The target was S-adenosylmethionine decarboxylase proenzyme from Weeksellaceae.

Target sequence: MNPLSSKGLHILLTLETESEDLLLDSKGFLMFTEEILKTREVEIVGVTNHIFENNSFTSAVILKESHLCIHTWPEFKQLTFDVFLCNYTQDNTEKVEQIADEVVQYFKANTIQKHKIYR

Starting nanobody (VHH), numbered sequentially along the chain: QLQLVESGGGLVQAGGSLRLSCTASGFTVYMGWFRQGPGKEREFVASIFRIPGITNYADSVKGRFTISRDNAKNTLYLQMNSLKSEDTAVYYCAARDPDVDPDTGKLIISYYWGKGTRVTVSS

The predicted pose of the binder on its target:
Amino acid sequence: MNPLSSKGLHILLTLETESEDLLLDSKGFLMFTEEILKTREVEIVGVTNHIFENNSFTSAVILKESHLCIHTWPEFKQLTFDVFLCNYTQDNTEKVEQIADEVVQYFKANTIQKHKIYR
Amino acid sequence: QLQLVESGGGLVQAGGSLRLSCTASGFTVYMGWFRQGPGKEREFVASIFRIPGITNYADSVKGRFTISRDNAKNTLYLQMNSLKSEDTAVYYCAARDPDVDPDTGKLIISYYWGKGTRVTVSS
């Protein structure tokens, strides 16, 4: 295996949604995330999930090639999300963009902030 | 343990329609239909997330089959129109449920299957 780069694309989102039930459904998000990652051959190696008293949740999903994280804020009808895949074994830039787009679509969200950082 | 019970299978002439139902014993975040034709491997037909409007279809059934669910009844439906002889199969209701093992942090996907309902499309 020949390393390609020590850098990768990191996309950070602040999203707003009227679909409040999705902000309370950690299992739904985990199932969705597993599906969109599996389709793109991105392996999940671990998950830490925490559900608060109001059923909002935060999850850190550890990937073979980095991570993604989410935190939902039902009181503001918002969530923050980020996804980072390194380009060590292959160019994962398109995958990062596709995953971020799928999450926006899943939440039926309007994007309040979006940052693309190559790191 | 999640239980899935299918109904609505039967004999229908080509070009006809059938509606399959599947009642789940509990909440599921992801449900779908698979089918297994004579001498064939089980294949994906359609899936739906709990939230309406997020559906997926196999190319072979797009435009002819419609998946839907009634969350109040924990019931999944497959409306099958313009049936063809190649749609002859045992149709299985399926569900997947994610969980995180608190000791290891591993994501565990549990898979549940119904017993199936037979659909025969005659020429």

Nothing was measured experimentally; all structures and binding effects were computational predictions.

## Round 1: Position 98

With tyrosine in place of the binder's Pro98, predicted affinity fell far below that of the starting design, which remained the reference. Proline had rested against Lys27, Leu30 and Met31 on a target helix. The variant could not be placed reliably, perhaps because the aromatic ring needed more room than the site offered.

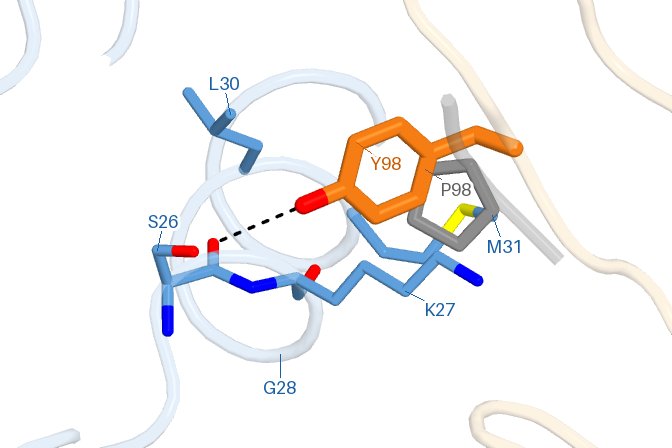
Tyrosine (orange) in place of Pro98 (gray), with target residues including Lys27, Leu30 and Met31 (blue). Only one of the repeated predictions is pictured each time, with dashes for its possible hydrogen bonds; the text follows the consensus of the predictions, so the two can differ.

## Round 2: Position 100

Given threonine in place of the binder's Val100, modelled binding dropped steeply. Valine had made a nonpolar contact with Val47 on a target strand, and no dependable complex emerged without it. Since the two side chains are similar in shape, the hydroxyl was the likely liability.

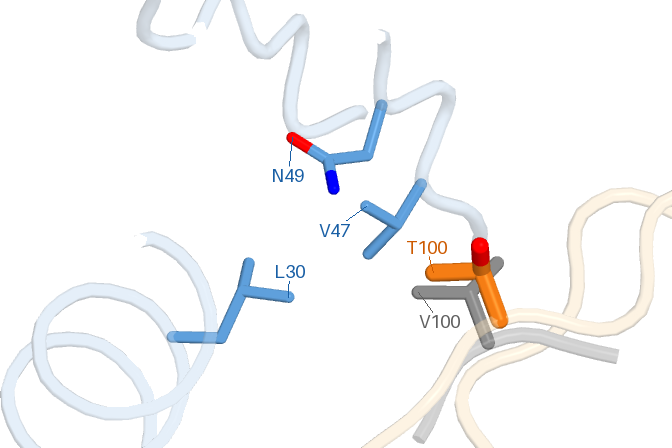
Threonine in place of Val100, with target Leu30, Val47 and Asn49.

## Round 3: Positions 97 and 98

Tryptophan in place of both Asp97 and Pro98 yielded a far looser predicted binder. In the reference, the aspartate formed a salt bridge with target Lys27 while the proline lay against the same helix. Lost charge or added bulk could have been responsible, but the variant's placement was too uncertain to tell.

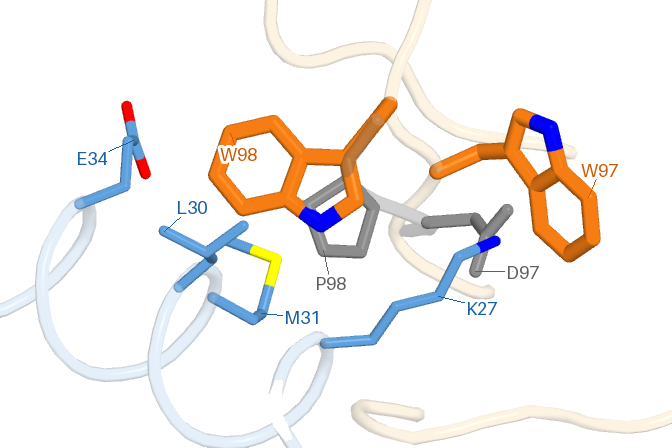
Tryptophans in place of Asp97 and Pro98, overlaid on the reference pose, with target Lys27, Leu30, Met31 and Glu34.

## Round 4: Positions 98 and 107

The variant with leucine in place of Pro98 and tryptophan in place of Leu107 was expected to bind much more weakly than the reference. Both original residues had touched the target helix, Leu107 at target Glu34. Enlarging them may have crowded that surface, although no trustworthy arrangement was found to show it.

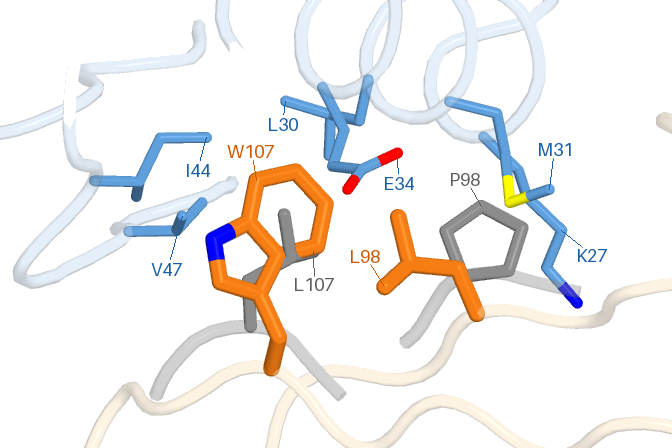
Leucine in place of Pro98 and tryptophan in place of Leu107, with target Lys27, Leu30, Met31 and Glu34.

## Round 5: Position 30

With leucine in place of the binder's Tyr30, predicted affinity went up. Leucine kept tyrosine's packing against target Met31 and Glu35 but gave up the hydrogen bond to Glu35, and binder Arg96 lost contact with Met31. These losses did not explain the gain, though a smaller aliphatic side chain may have fitted the helix better. This variant became the reference.

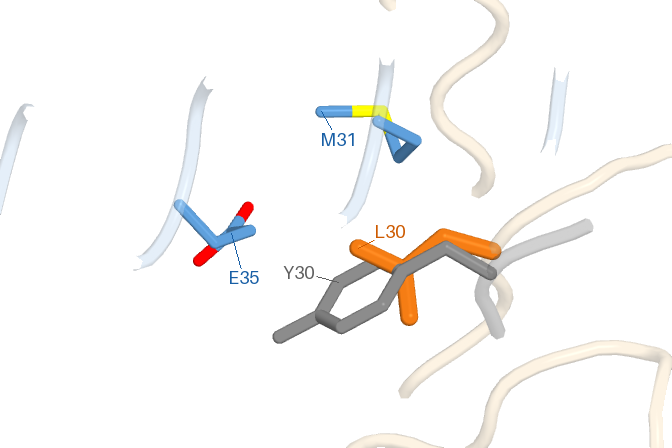
Leucine in place of Tyr30, with target Met31 and Glu35.

## Round 6: Position 51

Given asparagine in place of the binder's Ile51, computed binding stayed about level. Isoleucine had touched target Asp21, Leu22 and Asp25; asparagine kept Leu22 and hydrogen-bonded to Asp21, while binder Ile54 reached target Phe32. The new contacts apparently balanced the lost packing, and the reference was unchanged.

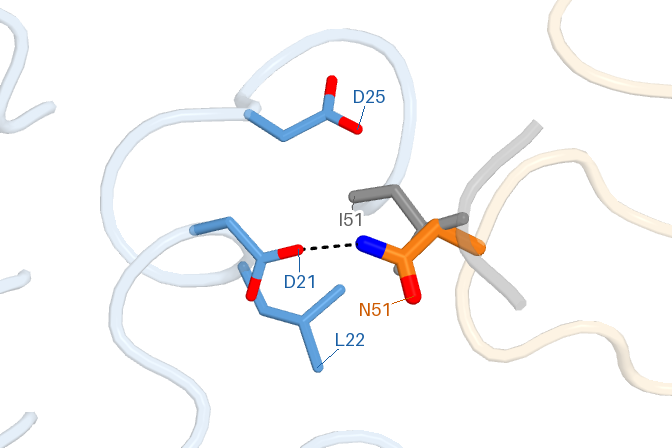
Asparagine in place of Ile51, with target Asp21, Leu22 and Asp25.

## Round 7: Position 100

Phenylalanine in place of Val100 produced a much looser binder in the prediction. Where valine had sat against target Val47, the variant found no convincing fit. Taken with the threonine result, this suggested a site that selected for compact size as well as nonpolar character.

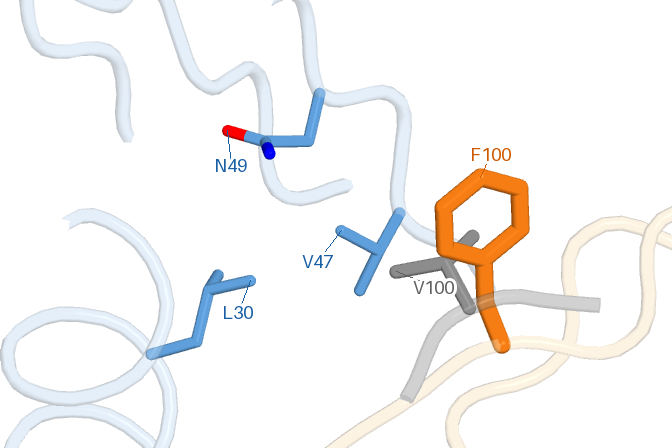
Phenylalanine in place of Val100, with target Leu30, Val47 and Asn49.

## Round 8: Positions 54 and 98

The variant with arginine in place of Ile54 and leucine in place of Pro98 was predicted to bind more weakly than the reference. Position 54 exchanged target Tyr106 for Phe32, and position 98 kept target Leu30 and Met31 but lost Lys27. Binder Arg96 switched its salt bridge from target Glu35 to Glu34, binder Ile109 left target Met31, and binder Leu107 reached target Val47. The loop seemed to have shifted, though neither mutation could be blamed alone.

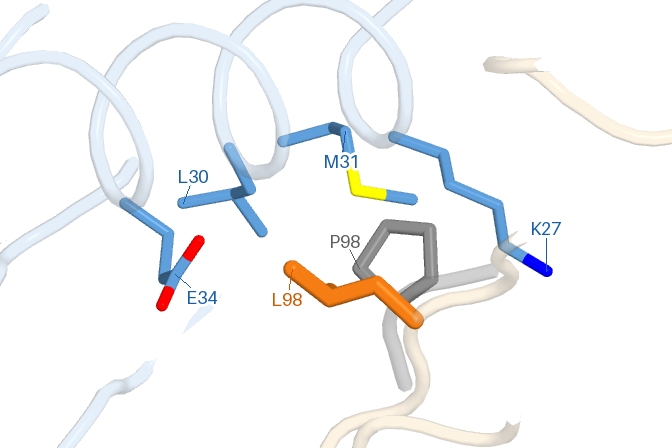
Leucine in place of Pro98, with target Lys27, Leu30, Met31 and Glu34.

## Round 9: Positions 51 and 105

With asparagine in place of both Ile51 and Gly105 in the binder, predicted affinity increased. Asn51 again hydrogen-bonded to target Asp21, and Asn105 preserved glycine's backbone hydrogen bond with target Val47. Binder Phe49 and Ile54 gained contacts with target Glu35 and Phe32, respectively. Because Asn51 alone had been neutral, the gain appeared to require Asn105, possibly through an effect on loop shape. Both mutations entered the reference.

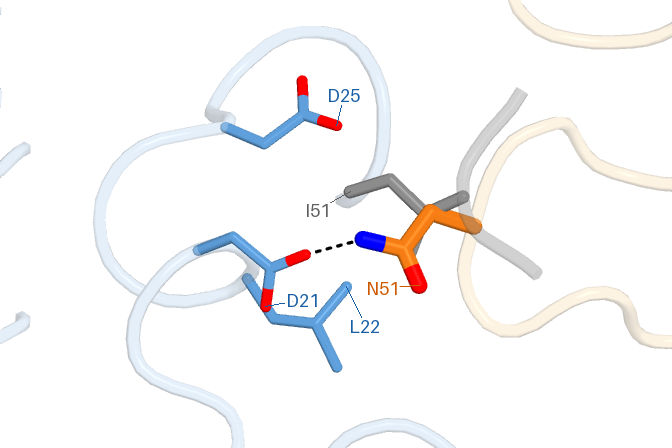
Asparagine in place of Ile51, with target Asp21, Leu22 and Asp25.

## Round 10: Positions 52 and 105

Given leucine in place of the binder's Pro52 and threonine in place of its Asn105, modelled binding fell sharply. Position 52 still touched target Leu22 and Tyr106, and position 105 still paired with the backbone of target Val47. However, binder Asn51 moved its hydrogen bond from target Asp21 to Asp25, and the packing gained in round 9 disappeared. The damage was probably indirect, since losing a proline or adding a β-branched residue can alter backbone conformation.

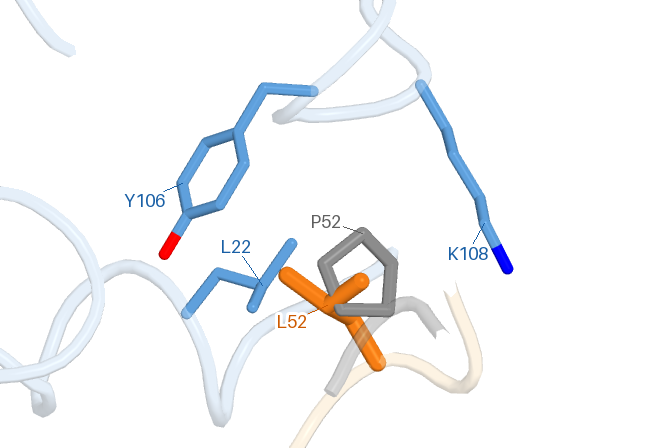
Leucine in place of Pro52, with target Leu22, Tyr106 and Lys108.

## Round 11: Positions 98 and 100

Alanine in place of Pro98, with threonine in place of Val100, yielded a far looser predicted binder. Alanine no longer reached target Lys27, and binder Leu30 lost target Met31, although threonine still touched target Val47. New salt bridges from binder Arg96 and Asp99 to target Glu34 and Lys27 did not compensate. Threonine alone had already been costly, so alanine's share was unclear.

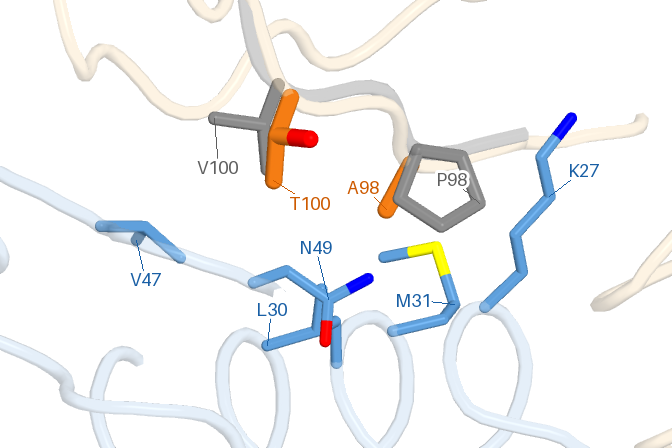
Alanine in place of Pro98 and threonine in place of Val100, with target Lys27, Leu30, Met31 and Val47.

## Round 12: Positions 30 and 109

The variant with asparagine in place of binder Leu30 and phenylalanine in place of Ile109 was expected to bind less well than the reference. Both positions kept target Met31, but asparagine lost target Glu35 while phenylalanine added Glu34. Binder Arg96 also paired with Glu34 and escaped the like charge of target Lys38. Poorer packing at position 30 may have outweighed these gains, though the mutations were not separated.

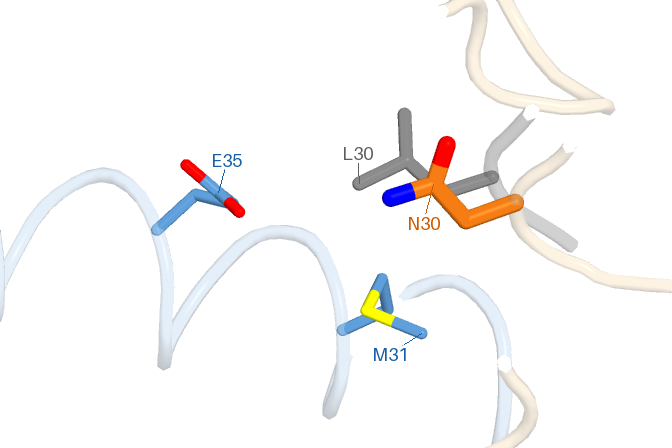
Asparagine in place of binder Leu30, with target Met31 and Glu35.

## Round 13: Position 98

With valine in place of the binder's Pro98, predicted affinity went down. Like proline, valine touched target Lys27, Leu30 and Met31, and salt bridges formed nearby with target Lys27 and Glu34, but binder Phe49 lost target Glu35. The contacts hardly accounted for the decline, which suggested that proline's constraint on the backbone mattered too.

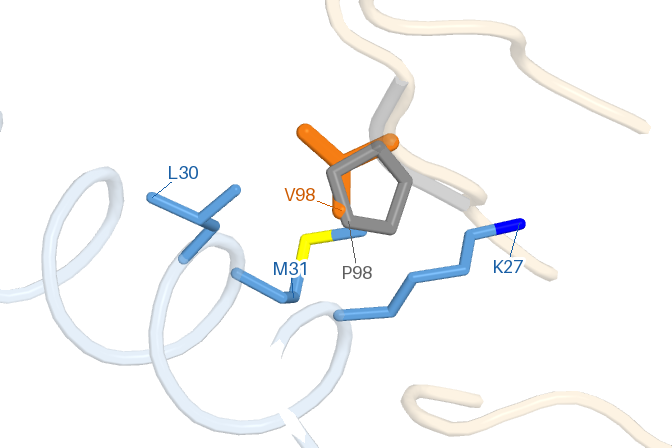
Valine in place of Pro98, with target Lys27, Leu30 and Met31.

## Round 14: Position 52

Given glutamate in place of the binder's Pro52, computed binding held roughly level, and the mutation was not kept. Proline had touched target Leu22 and Tyr106, whereas glutamate found no lasting partner. Packing elsewhere against target Phe32 and Glu35 also thinned, so the contacts left this tolerance unexplained.

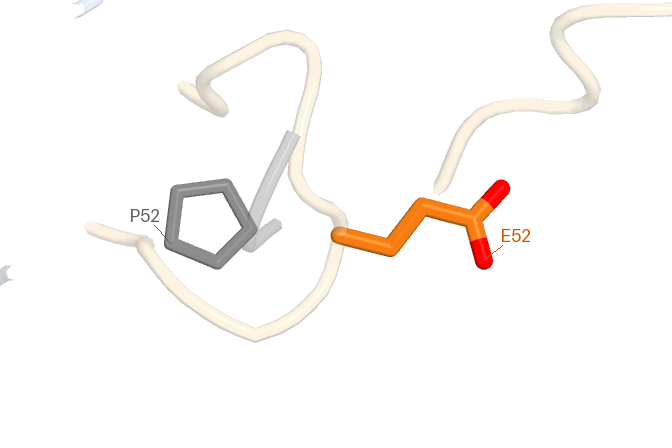
Glutamate in place of Pro52, with the reference binder overlaid on the variant's pose.

## Round 15: Positions 98 and 100

Tyrosine in place of Pro98, with phenylalanine in place of Val100, gave a much looser modelled binder. The compact originals had met the target helix and target Val47, respectively; their aromatic replacements allowed no reliable placement. Each mutation had been damaging alone, and neither rescued the other.

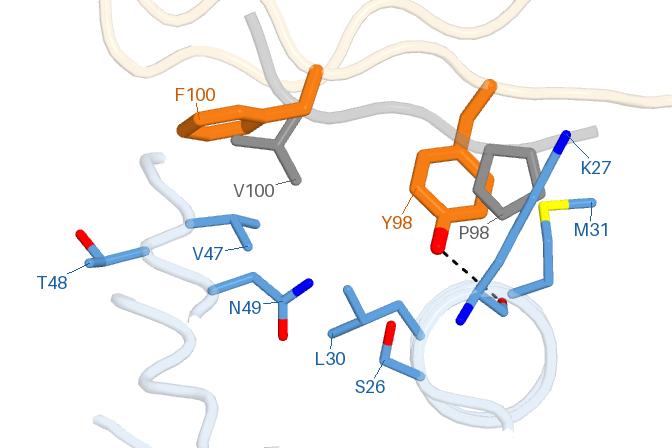
Tyrosine in place of Pro98 and phenylalanine in place of Val100, with target Lys27, Leu30, Met31 and Val47.

## Round 16: Position 98

The variant with only tyrosine in place of Pro98 was predicted to bind far more weakly than the reference. As in round 1, proline's fit against target Lys27, Leu30 and Met31 gave way to an uncertain complex. The mutations adopted since then had apparently made no room for the ring.

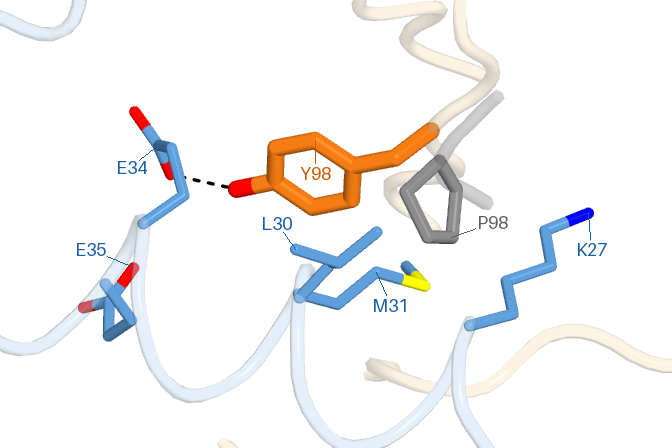
Tyrosine in place of Pro98, with target Lys27, Leu30, Met31, Glu34 and Glu35.

## Round 17: Positions 54 and 96

With valine in place of the binder's Ile54 and tyrosine in place of its Arg96, predicted affinity dropped greatly. The shorter valine lost target Phe32 and Tyr106. Tyrosine touched target Met31 and removed a like charge near target Lys38, but forfeited the salt bridge with target Glu35. Either loss could have outweighed a restored bridge between binder Asp97 and target Lys27.

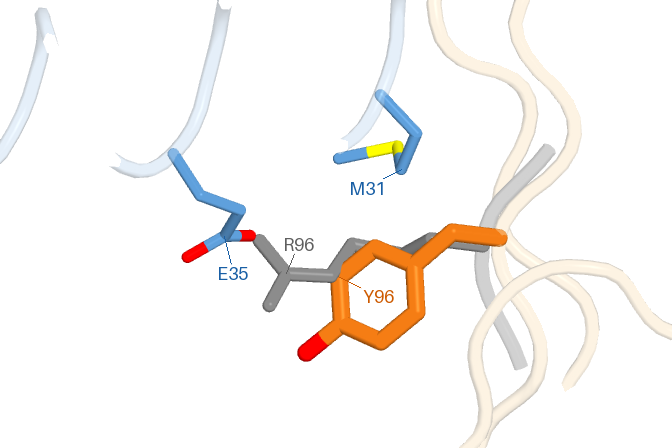
Tyrosine in place of Arg96, with target Met31 and Glu35.

## Round 18: Positions 96 and 97

Given lysine in place of the binder's Arg96 and asparagine in place of its Asp97, modelled binding rose. Lysine kept the salt bridge with target Glu35 and added packing against target Met31, though it remained near target Lys38. Position 97 had no persistent partner before or after. The added packing was a plausible contributor, but neither mutation was tried alone. Both entered the reference.

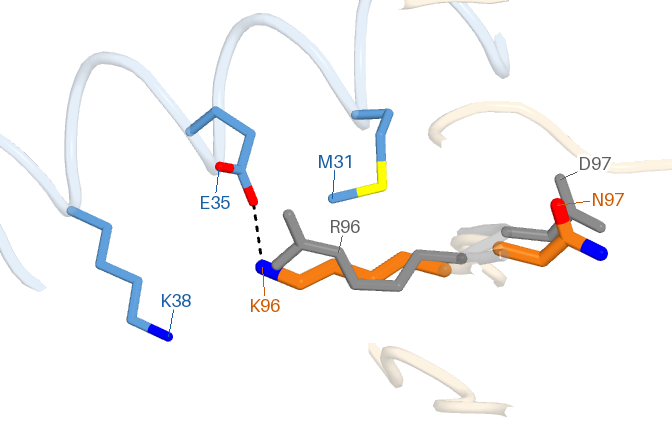
Lysine in place of Arg96 and asparagine in place of Asp97, with target Met31, Glu35 and Lys38.

## The resulting design

The round 18 variant was the best overall, with predicted binding far stronger than at the start. It carried the new residues Leu30, Asn51, Lys96, Asn97 and Asn105, and its interface was modelled with confidence.

Final sequence: QLQLVESGGGLVQAGGSLRLSCTASGFTVLMGWFRQGPGKEREFVASIFRNPGITNYADSVKGRFTISRDNAKNTLYLQMNSLKSEDTAVYYCAAKNPDVDPDTNKLIISYYWGKGTRVTVSS

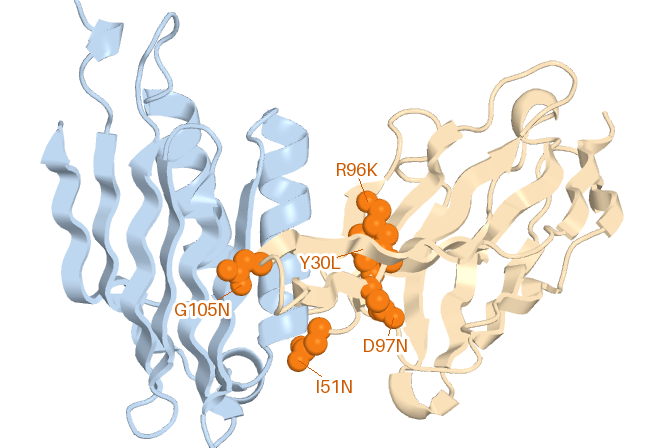
The whole final complex, with the target pale blue, the binder pale orange and the mutated side chains as orange spheres.

## What the predictions favored

The predictions favored nonpolar packing around target Met31, supplied by binder Val29, Leu30, Phe49, Pro98 and Ile109, beside a positive charge at binder position 96 facing target Glu35. Leucine outperformed tyrosine at position 30, and Lys96 with Asn97 outperformed the original pair. At target Val47, the preferred binder offered compact, nonpolar Val100 and a backbone hydrogen bond from Asn105. Binder Ile54 spanned target Phe32 and Tyr106, while positions 51 and 52 each tolerated a polar replacement.

The clearest changes to avoid were replacing Pro98 and putting a polar or aromatic side chain at position 100; every such variant had weaker predicted binding. Paired mutations also cautioned, less directly, against asparagine at 30, leucine at 52, arginine or valine at 54, tyrosine at 96, threonine at 105, tryptophan at 107 and phenylalanine at 109. Extra salt bridges did not make up for disturbing the Pro98 and Val100 segment.